Designing a miniprotein against a putative acetyltransferase

Our target is a putative acetyltransferase from Haloferacales. The site spans helices, strands and loops, with hydrophobic patches set among many acidic side chains.

The target sequence: MEIHEPESAAQVRAGRELTVRAWAEGYGDILSTEALSTIEEVMLDQDFEQELAEFTGTGIDNRAFVAVADDEPADSPAVVGWVTLLWDAEWTNEFVGEDEAELRACYVDPDHQGTGVGAALVETALSHVPEGCERLVLETFEAYDGGREFYEAKGFEQRGTGEIVVVGEQNPSVIYERDC

The starting binder, 63 residues long: MKIKLLLAKHKGKLFFVTIDVDDDGERRLSYSPRDEDDDDEDDSEEAREATRKFLRRYLFFIA

Computed backbone of the complex, before any changes:
């Protein structure tokens, strides 16, 4: 397994496709089937070349890293997870301070969960938090027990609560932080 | 047929998706923002482009 920035629009699309699968696996008891179906459609209705350019552009404050499995057939490595970071105050959540970066996403393909991919992605994210940021912060659903257990095991501590709206469905959230 | 759904909230803005299903069953998505305290949506192309950029970044907001 290797972790690096996305190198093609196809890898960005693969990241969004695995995210759709991870949402269905992890959020099925939190979000309705209708909400999950709508998110799948929205998540894939994107310009992946433009999204790639936004992750790799000059002076970027929006970074992504993909985990690519090396044990696939030699000509077809698969994206099995990805993580994204953001520290642009225009686009971060309101709970994110000036000296903080936001972990926006960390998703692992359901077929590769429990294999250390998520831990490696979080460590990669932590090592790329910009100079001047003292903490990495994130928000996740309060009811998502698996995600909360994962982040707590990685040294994140709860600092607050919030609300997440997805397709008109409001759910309580928790906000986590970790010193960098 | 058009269905309009509140997709997300971010920094005092509401972001909507409109799903327009034509007679052939083809689905077309469009996106629009509205300030939470404002009665009117901003339908300008600038606002629509800002919404598309937000959605490219927002769909990763749930860690």
């Amino acid at each position: 397994m290797e972790i690096h920035e996305p190198e093609s629009a196809a890898q960005v699309r693969a990241g969004r496709e695995l995210t759709v699968r991870a949402w269905a696996e992890g959020y099925g008891d939190i979000l309705s089937t209708e909400a999950l179906s709508t998110i799948e459609e929205v998540m894939l209705d994107q310009d992946f070349e433009q999204e790639l350019a936004e992750f790799t552009g000059t002076g970027i404050d929006n970074r992504a890293f993909v985990a690519v499995a090396d044990d696939e057939p030699a000509d077809s490595p698969a994206v099995v997870g990805w993580v994204t970071l953001l520290w642009d105050a225009e686009w971060t959540n309101e709970f994110v301070g000036e000296d903080e970066a936001e972990l926006r996403a960390c998703y692992v393909d359901p077929d590769h969960q429990g294999t250390g991919v998520g831990a490696a992605l979080v460590e990669t994210a932590l090592s790329h938090v910009p100079e001047g940021c003292e903490r990495l912060v994130l928000e996740t659903f309060e009811a998502y027990d698996g995600g909360r257990e994962f982040y707590e095991a990685k040294g994140f501590e709860q600092r607050g609560t919030g609300e997440i709206v997805v397709v008109g469905e409001q759910n309580p959230s928790v906000i986590y932080e970790r010193d960098c | 047929m058009k269905i309009k759904l509140l997709l997300a909230k971010h920094k005092g803005k509401l972001f909507f998706v409109t799903i327009d299903v034509d007679d052939d069953g083809e689905r077309r998505l469009s996106y629009s923002p509205r300030d939470e305290d404002d009665d009117d949506e901003d339908d300008s192309e600038e606002a629509r482009e800002a919404t598309r950029k937000f959605l490219r970044r927002y769909l990763f907001f749930i860690a």

Every structure here is a model, and whether a change strengthens, weakens or preserves binding is decided by computation, without measurement. Substitutions are always in the binder, and each design is compared with the parent, the best design so far.

We begin with L29A+R57K+F60L+F61Y. The binder's L29 rests on target E41, V42 and D45, and its R57 on N62 and W91. Its F60 and F61 both meet target R104, with F60 also reaching R16, W82 and A105. Bearing these substitutions, the binder is predicted to bind far less strongly. No reliable pose emerges, so we cannot single out a cause, though smaller side chains at 29 and 60 may give up useful packing.

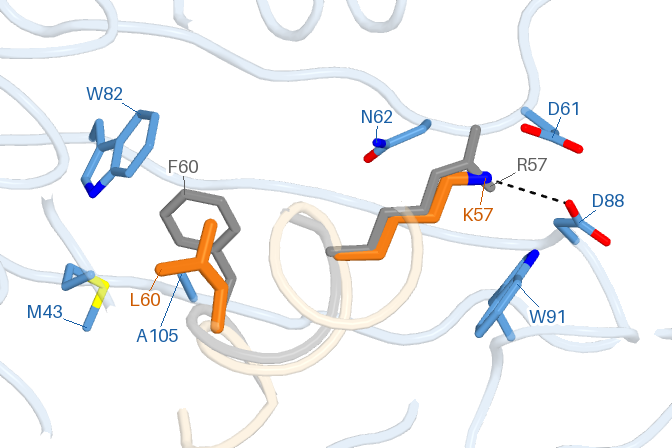
F60L and R57K near target M43, N62, W82 and W91, with old side chains gray, new ones orange and target residues blue. Each close-up shows one of several predicted models, with close polar atoms joined by dashes; the text counts only contacts that most of the models share.

Next is L6A+A8P+K11Y+Y31H. On the binder's first strand, L6 pairs with the backbone of target V167 and G168, and A8 grazes V165. Binder K11 hydrogen-bonds to the backbone of target A89 and T92, and binder Y31 to D45. Judged against the parent, the set confers greatly diminished predicted binding. The complex cannot be modelled with confidence. Proline lacks a backbone NH and could disrupt the strand, but it is only one suspect.

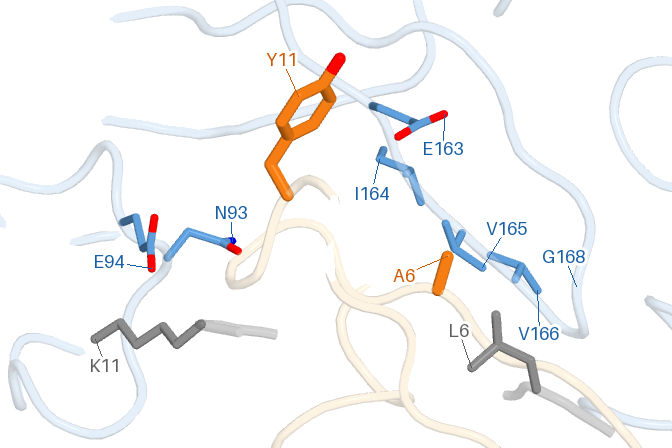
K11Y and L6A, laid onto the parent's pose, near target N93, E94, V165 and G168.

Now take R57Q alone, replacing the arginine that lies against target N62 and W91. Its predicted affinity is essentially unchanged. The glutamine hydrogen-bonds to target E54 and N62, perhaps trading one modest interaction for another. We keep the parent.

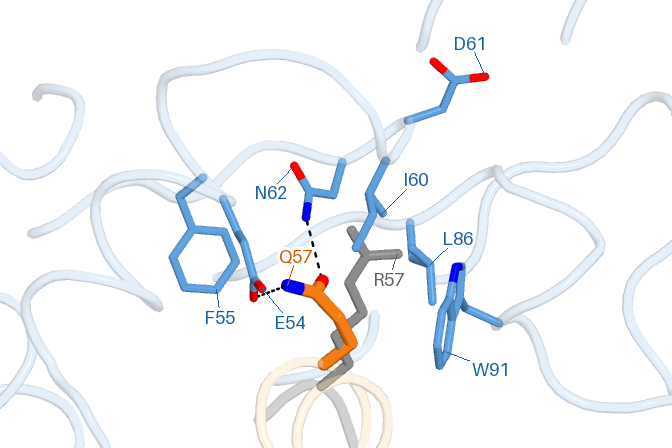
R57Q near target E54, N62 and W91.

E49Q+R57S changes that arginine again, along with binder E49, which only brushes target Q50. This variant is expected to keep the parent's affinity. Neither new residue holds a lasting contact, suggesting that the arginine contributes little here. The parent stays.

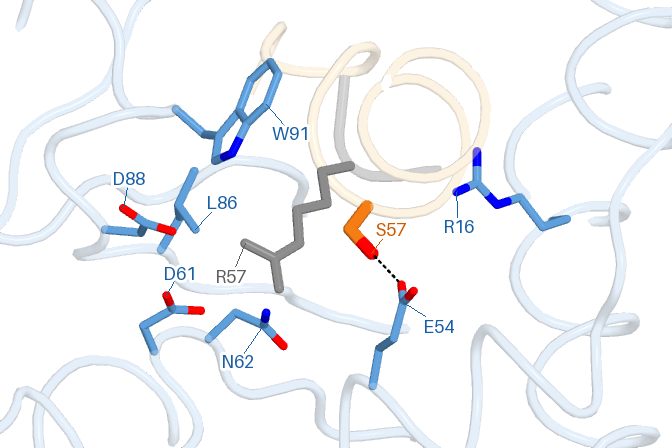
R57S near target E54, N62 and W91.

In K9I+I19T+Y31M+Y58F, binder K9 starts against target V165, and binder I19 only skims T38 and E41. The binder's Y31 and Y58 hydrogen-bond to target D45 and the V165 backbone, respectively. Predicted binding deteriorates sharply, with no dependable pose. Losing both tyrosine hydroxyls might matter, but neither loss is tested alone.

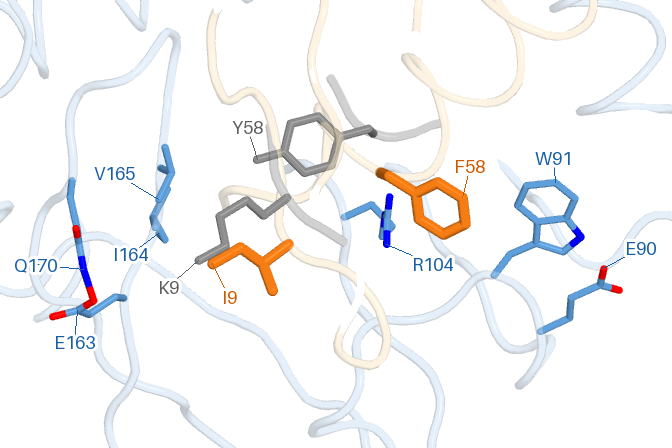
Y58F and K9I near target W91, R104 and V165.

L5V+K53R is chemically conservative. Binder L5 touches target V167, and binder K53 lies along target W91. With these substitutions, the binder is predicted to bind about as strongly as before. Valine still reaches V167, while arginine only grazes W91 and E54. Both sites seem to tolerate a similar residue, and we retain the parent.

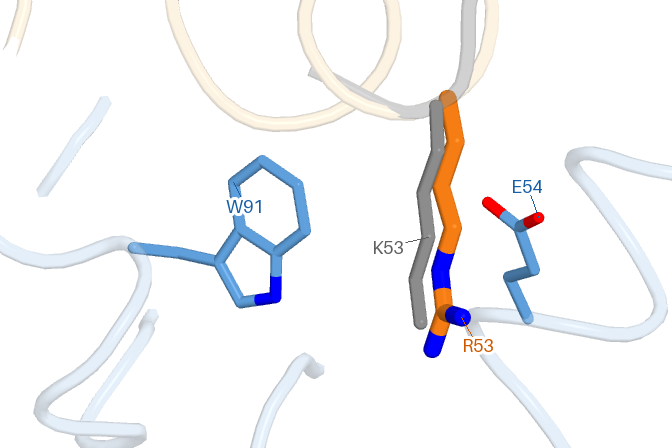
K53R beside target E54 and W91.

Consider G12V+Y31V+L55F+F61K. Binder G12 has no regular partner, and binder L55 lightly touches target R16 and Q46. The binder's Y31 meets target V42 and D45, and its F61 leans on R104. Against the parent, the combination greatly diminishes computed binding, and the binder cannot be placed reliably. A lysine beside R104 could be repelled, although valine replacing a loop glycine could also strain the fold.

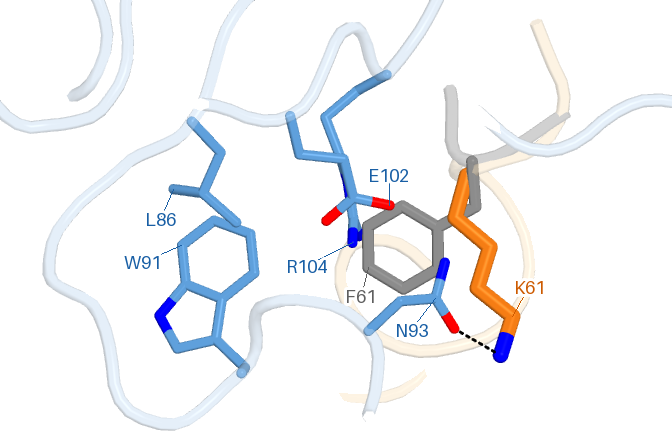
F61K near target W91, E102 and R104.

L59A shortens a binder leucine that touches target R16, V42 and M43. The prediction for this variant is no real change in affinity. Alanine makes no sustained contact, so a residue can sit in the interface and apparently add little. The parent is unchanged.

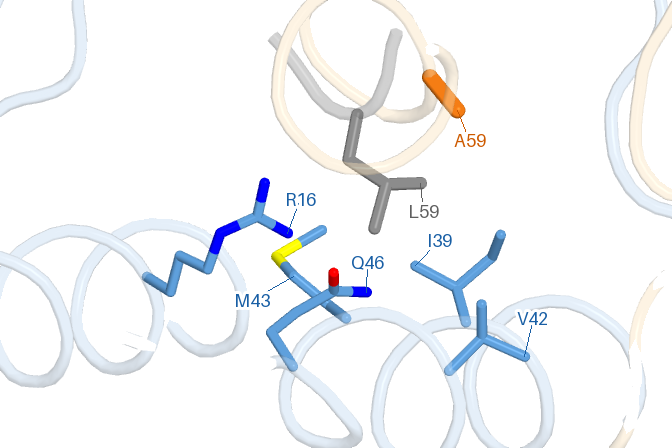
L59A near target R16, V42 and M43.

A8T+H10F alters the binder's first strand, where A8 skims target V165 and H10 just reaches the target loop from E90 to N93. The variant is expected to gain affinity, and it becomes the parent. Threonine hydrogen-bonds to the V165 backbone, and phenylalanine settles against target W91, T92 and N93. Binder I62 also picks up target T140. Two glancing contacts become firmer, a plausible explanation, though we cannot divide the credit.

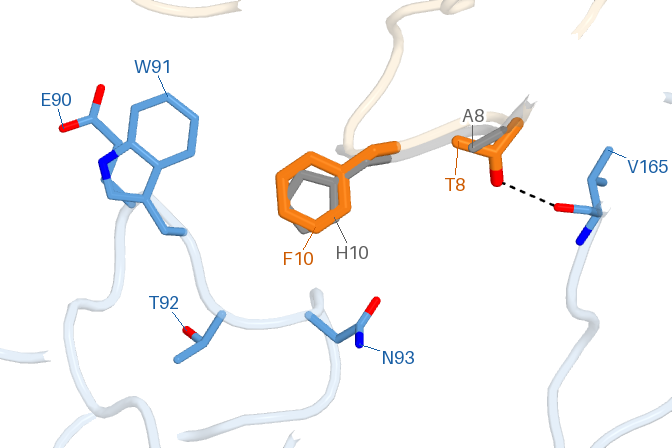
H10F and A8T near target W91, T92, N93 and V165.

On that parent comes K4R+P33V+R48N+K53V. Of these binder residues, only K53 has a consistent partner, target W91. Predicted binding improves, and we carry the whole set forward. Valine stays on W91, and the other new residues remain out of steady contact. Elsewhere, binder R52 gains a salt bridge to target D45 and binder L55 meets V42, while binder R57 loses a bridge to D61 and binder Y31 slips off V42. The effect may be indirect, since contacts at the substituted positions do not explain it.

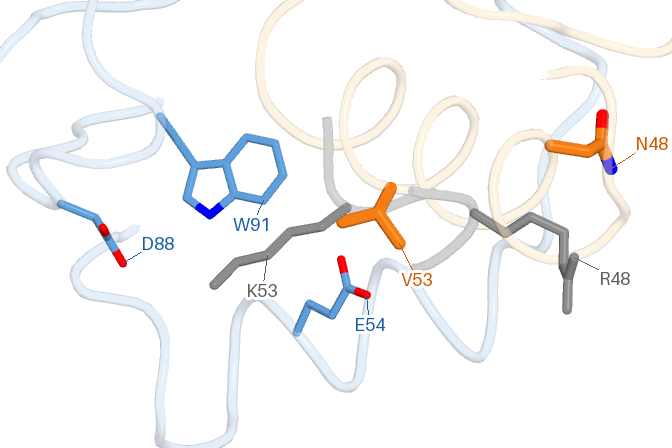
K53V and R48N near target E54, D88 and W91.

Y58G removes an entire side chain. In the current parent, this tyrosine lies against target L86, W91 and R104, and its backbone hydrogen-bonds to R104. Bearing Y58G, the binder is predicted to bind more strongly, giving us a new parent. Glycine keeps the backbone bond. Binder Y31 regains target V42 and binder F61 reaches M43, though binder F10 loses W91 and binder K9 loses V165. Perhaps the extra room and flexibility let the tail seat itself better.

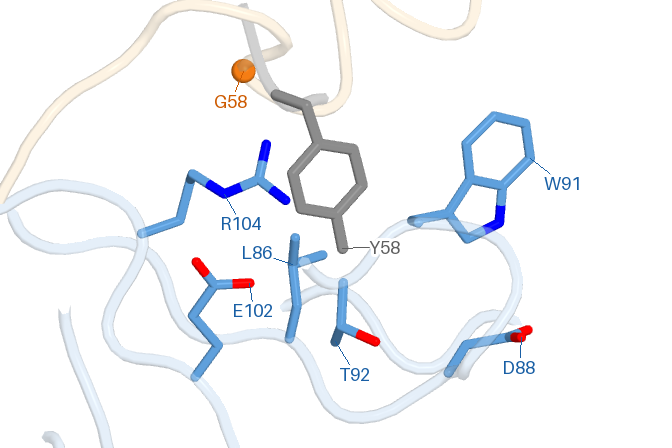
Y58G near target L86, W91 and R104.

Now F60L returns on its own. The modelled tail has shifted since the start, and F60 now touches target W23, I39, V42 and M43. Judged against the parent, F60L confers improved predicted binding, and we adopt it. Leucine keeps I39 and V42, while binder K9 recovers target V165. A smaller hydrophobic residue may fit this helical surface more comfortably. Notice that the same substitution was in our first design, on a different parent: a group's result need not apply to each member.

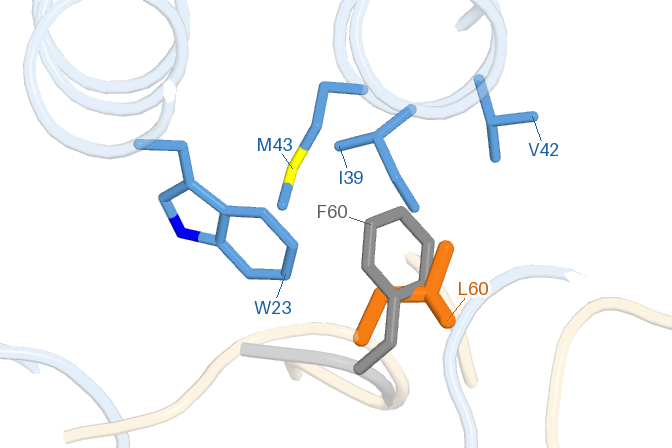
F60L near target W23, I39, V42 and M43.

We turn to L5I+R27Q+Y31F+R52Q. Binder L5 touches target T38 and V167. The binder's R27 forms a salt bridge with target E41, and its Y31 and R52 both bond to D45. This variant shows a loss in computed affinity. Isoleucine keeps only V167, Q27 makes a neutral hydrogen bond to E41, and neither F31 nor Q52 holds D45. A weaker grip on these acidic residues is the likely cost, though no substitution is isolated.

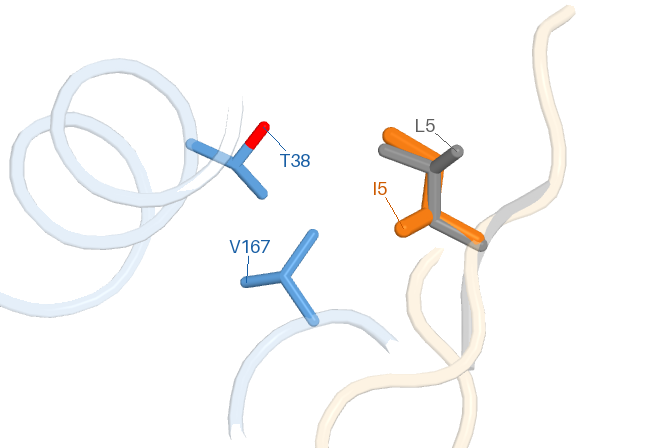
L5I beside target T38 and V167.

F10D+R52S replaces the binder's ring on target T92 and N93, and its arginine paired with target D45. The variant is expected to lose affinity. Aspartate scarcely reaches N93, and serine merely brushes target Q46. Lost packing, a lost salt bridge and a negative charge near an acidic loop could each contribute.

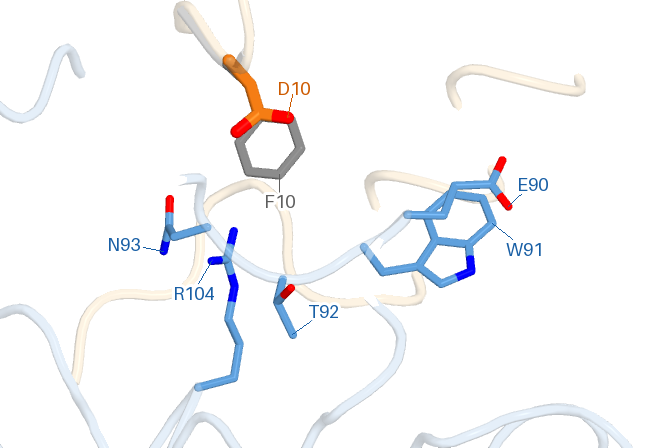
F10D near target E90, T92 and N93.

L55R changes a binder leucine that rests on target V42 and bonds through its backbone to R16. Predicted binding deteriorates greatly. The new arginine forms a salt bridge with target D45, but the V42 contact goes, and binder R52 loses its own bonds to D45. The arginine seems to displace an existing partner while giving up hydrophobic packing, so a new salt bridge is no guarantee of a gain.

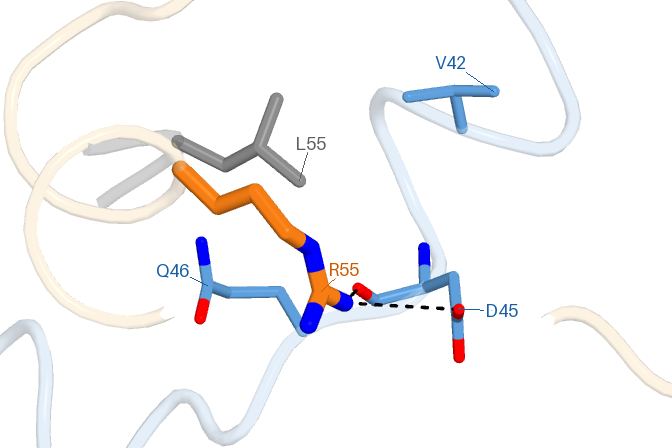
L55R near target V42, D45 and Q46.

The best design overall carries K4R+A8T+H10F+P33V+R48N+K53V+Y58G+F60L. It is predicted to bind far better than the starting binder, and its interface is modelled with confidence.

Its sequence: MKIRLLLTKFKGKLFFVTIDVDDDGERRLSYSVRDEDDDDEDDSEEANEATRVFLRRGLLFIA

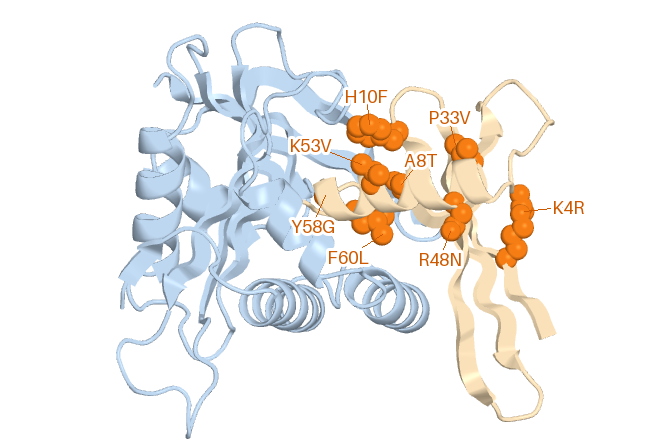
The final complex, with the target pale blue, the binder pale orange and side chains that differ from the start as orange spheres.

So what does this target want? The predictions favor a binder strand running along target V165 to G168, held by backbone bonds from binder L6 and L7. They favor threonine at binder position 8 together with phenylalanine at 10, the latter against target T92 and N93. Around target V42 they favor hydrophobic side chains, supplied by binder L7, L29, L55 and L60. Beside that patch, target E41 and D45 appear best served by binder R27, R52 and the hydroxyl of Y31, although that evidence comes from combined substitutions.

In the binder's tail, the predictions favor glycine at 58 and leucine at 60. The final model has binder F61 against target M43, W82 and R104, binder I62 against W23 and F141, and the backbone of binder A63 paired with E139. Binder V53 and F54 cover target W91, while binder positions 57 and 59 seemed tolerant on the starting design.

The clearest thing to avoid is arginine at binder position 55. More tentatively, the predictions argue against proline in the pairing strand, aspartate at 10, lysine at 61, and removing the side chains that hold the target's acidic helix.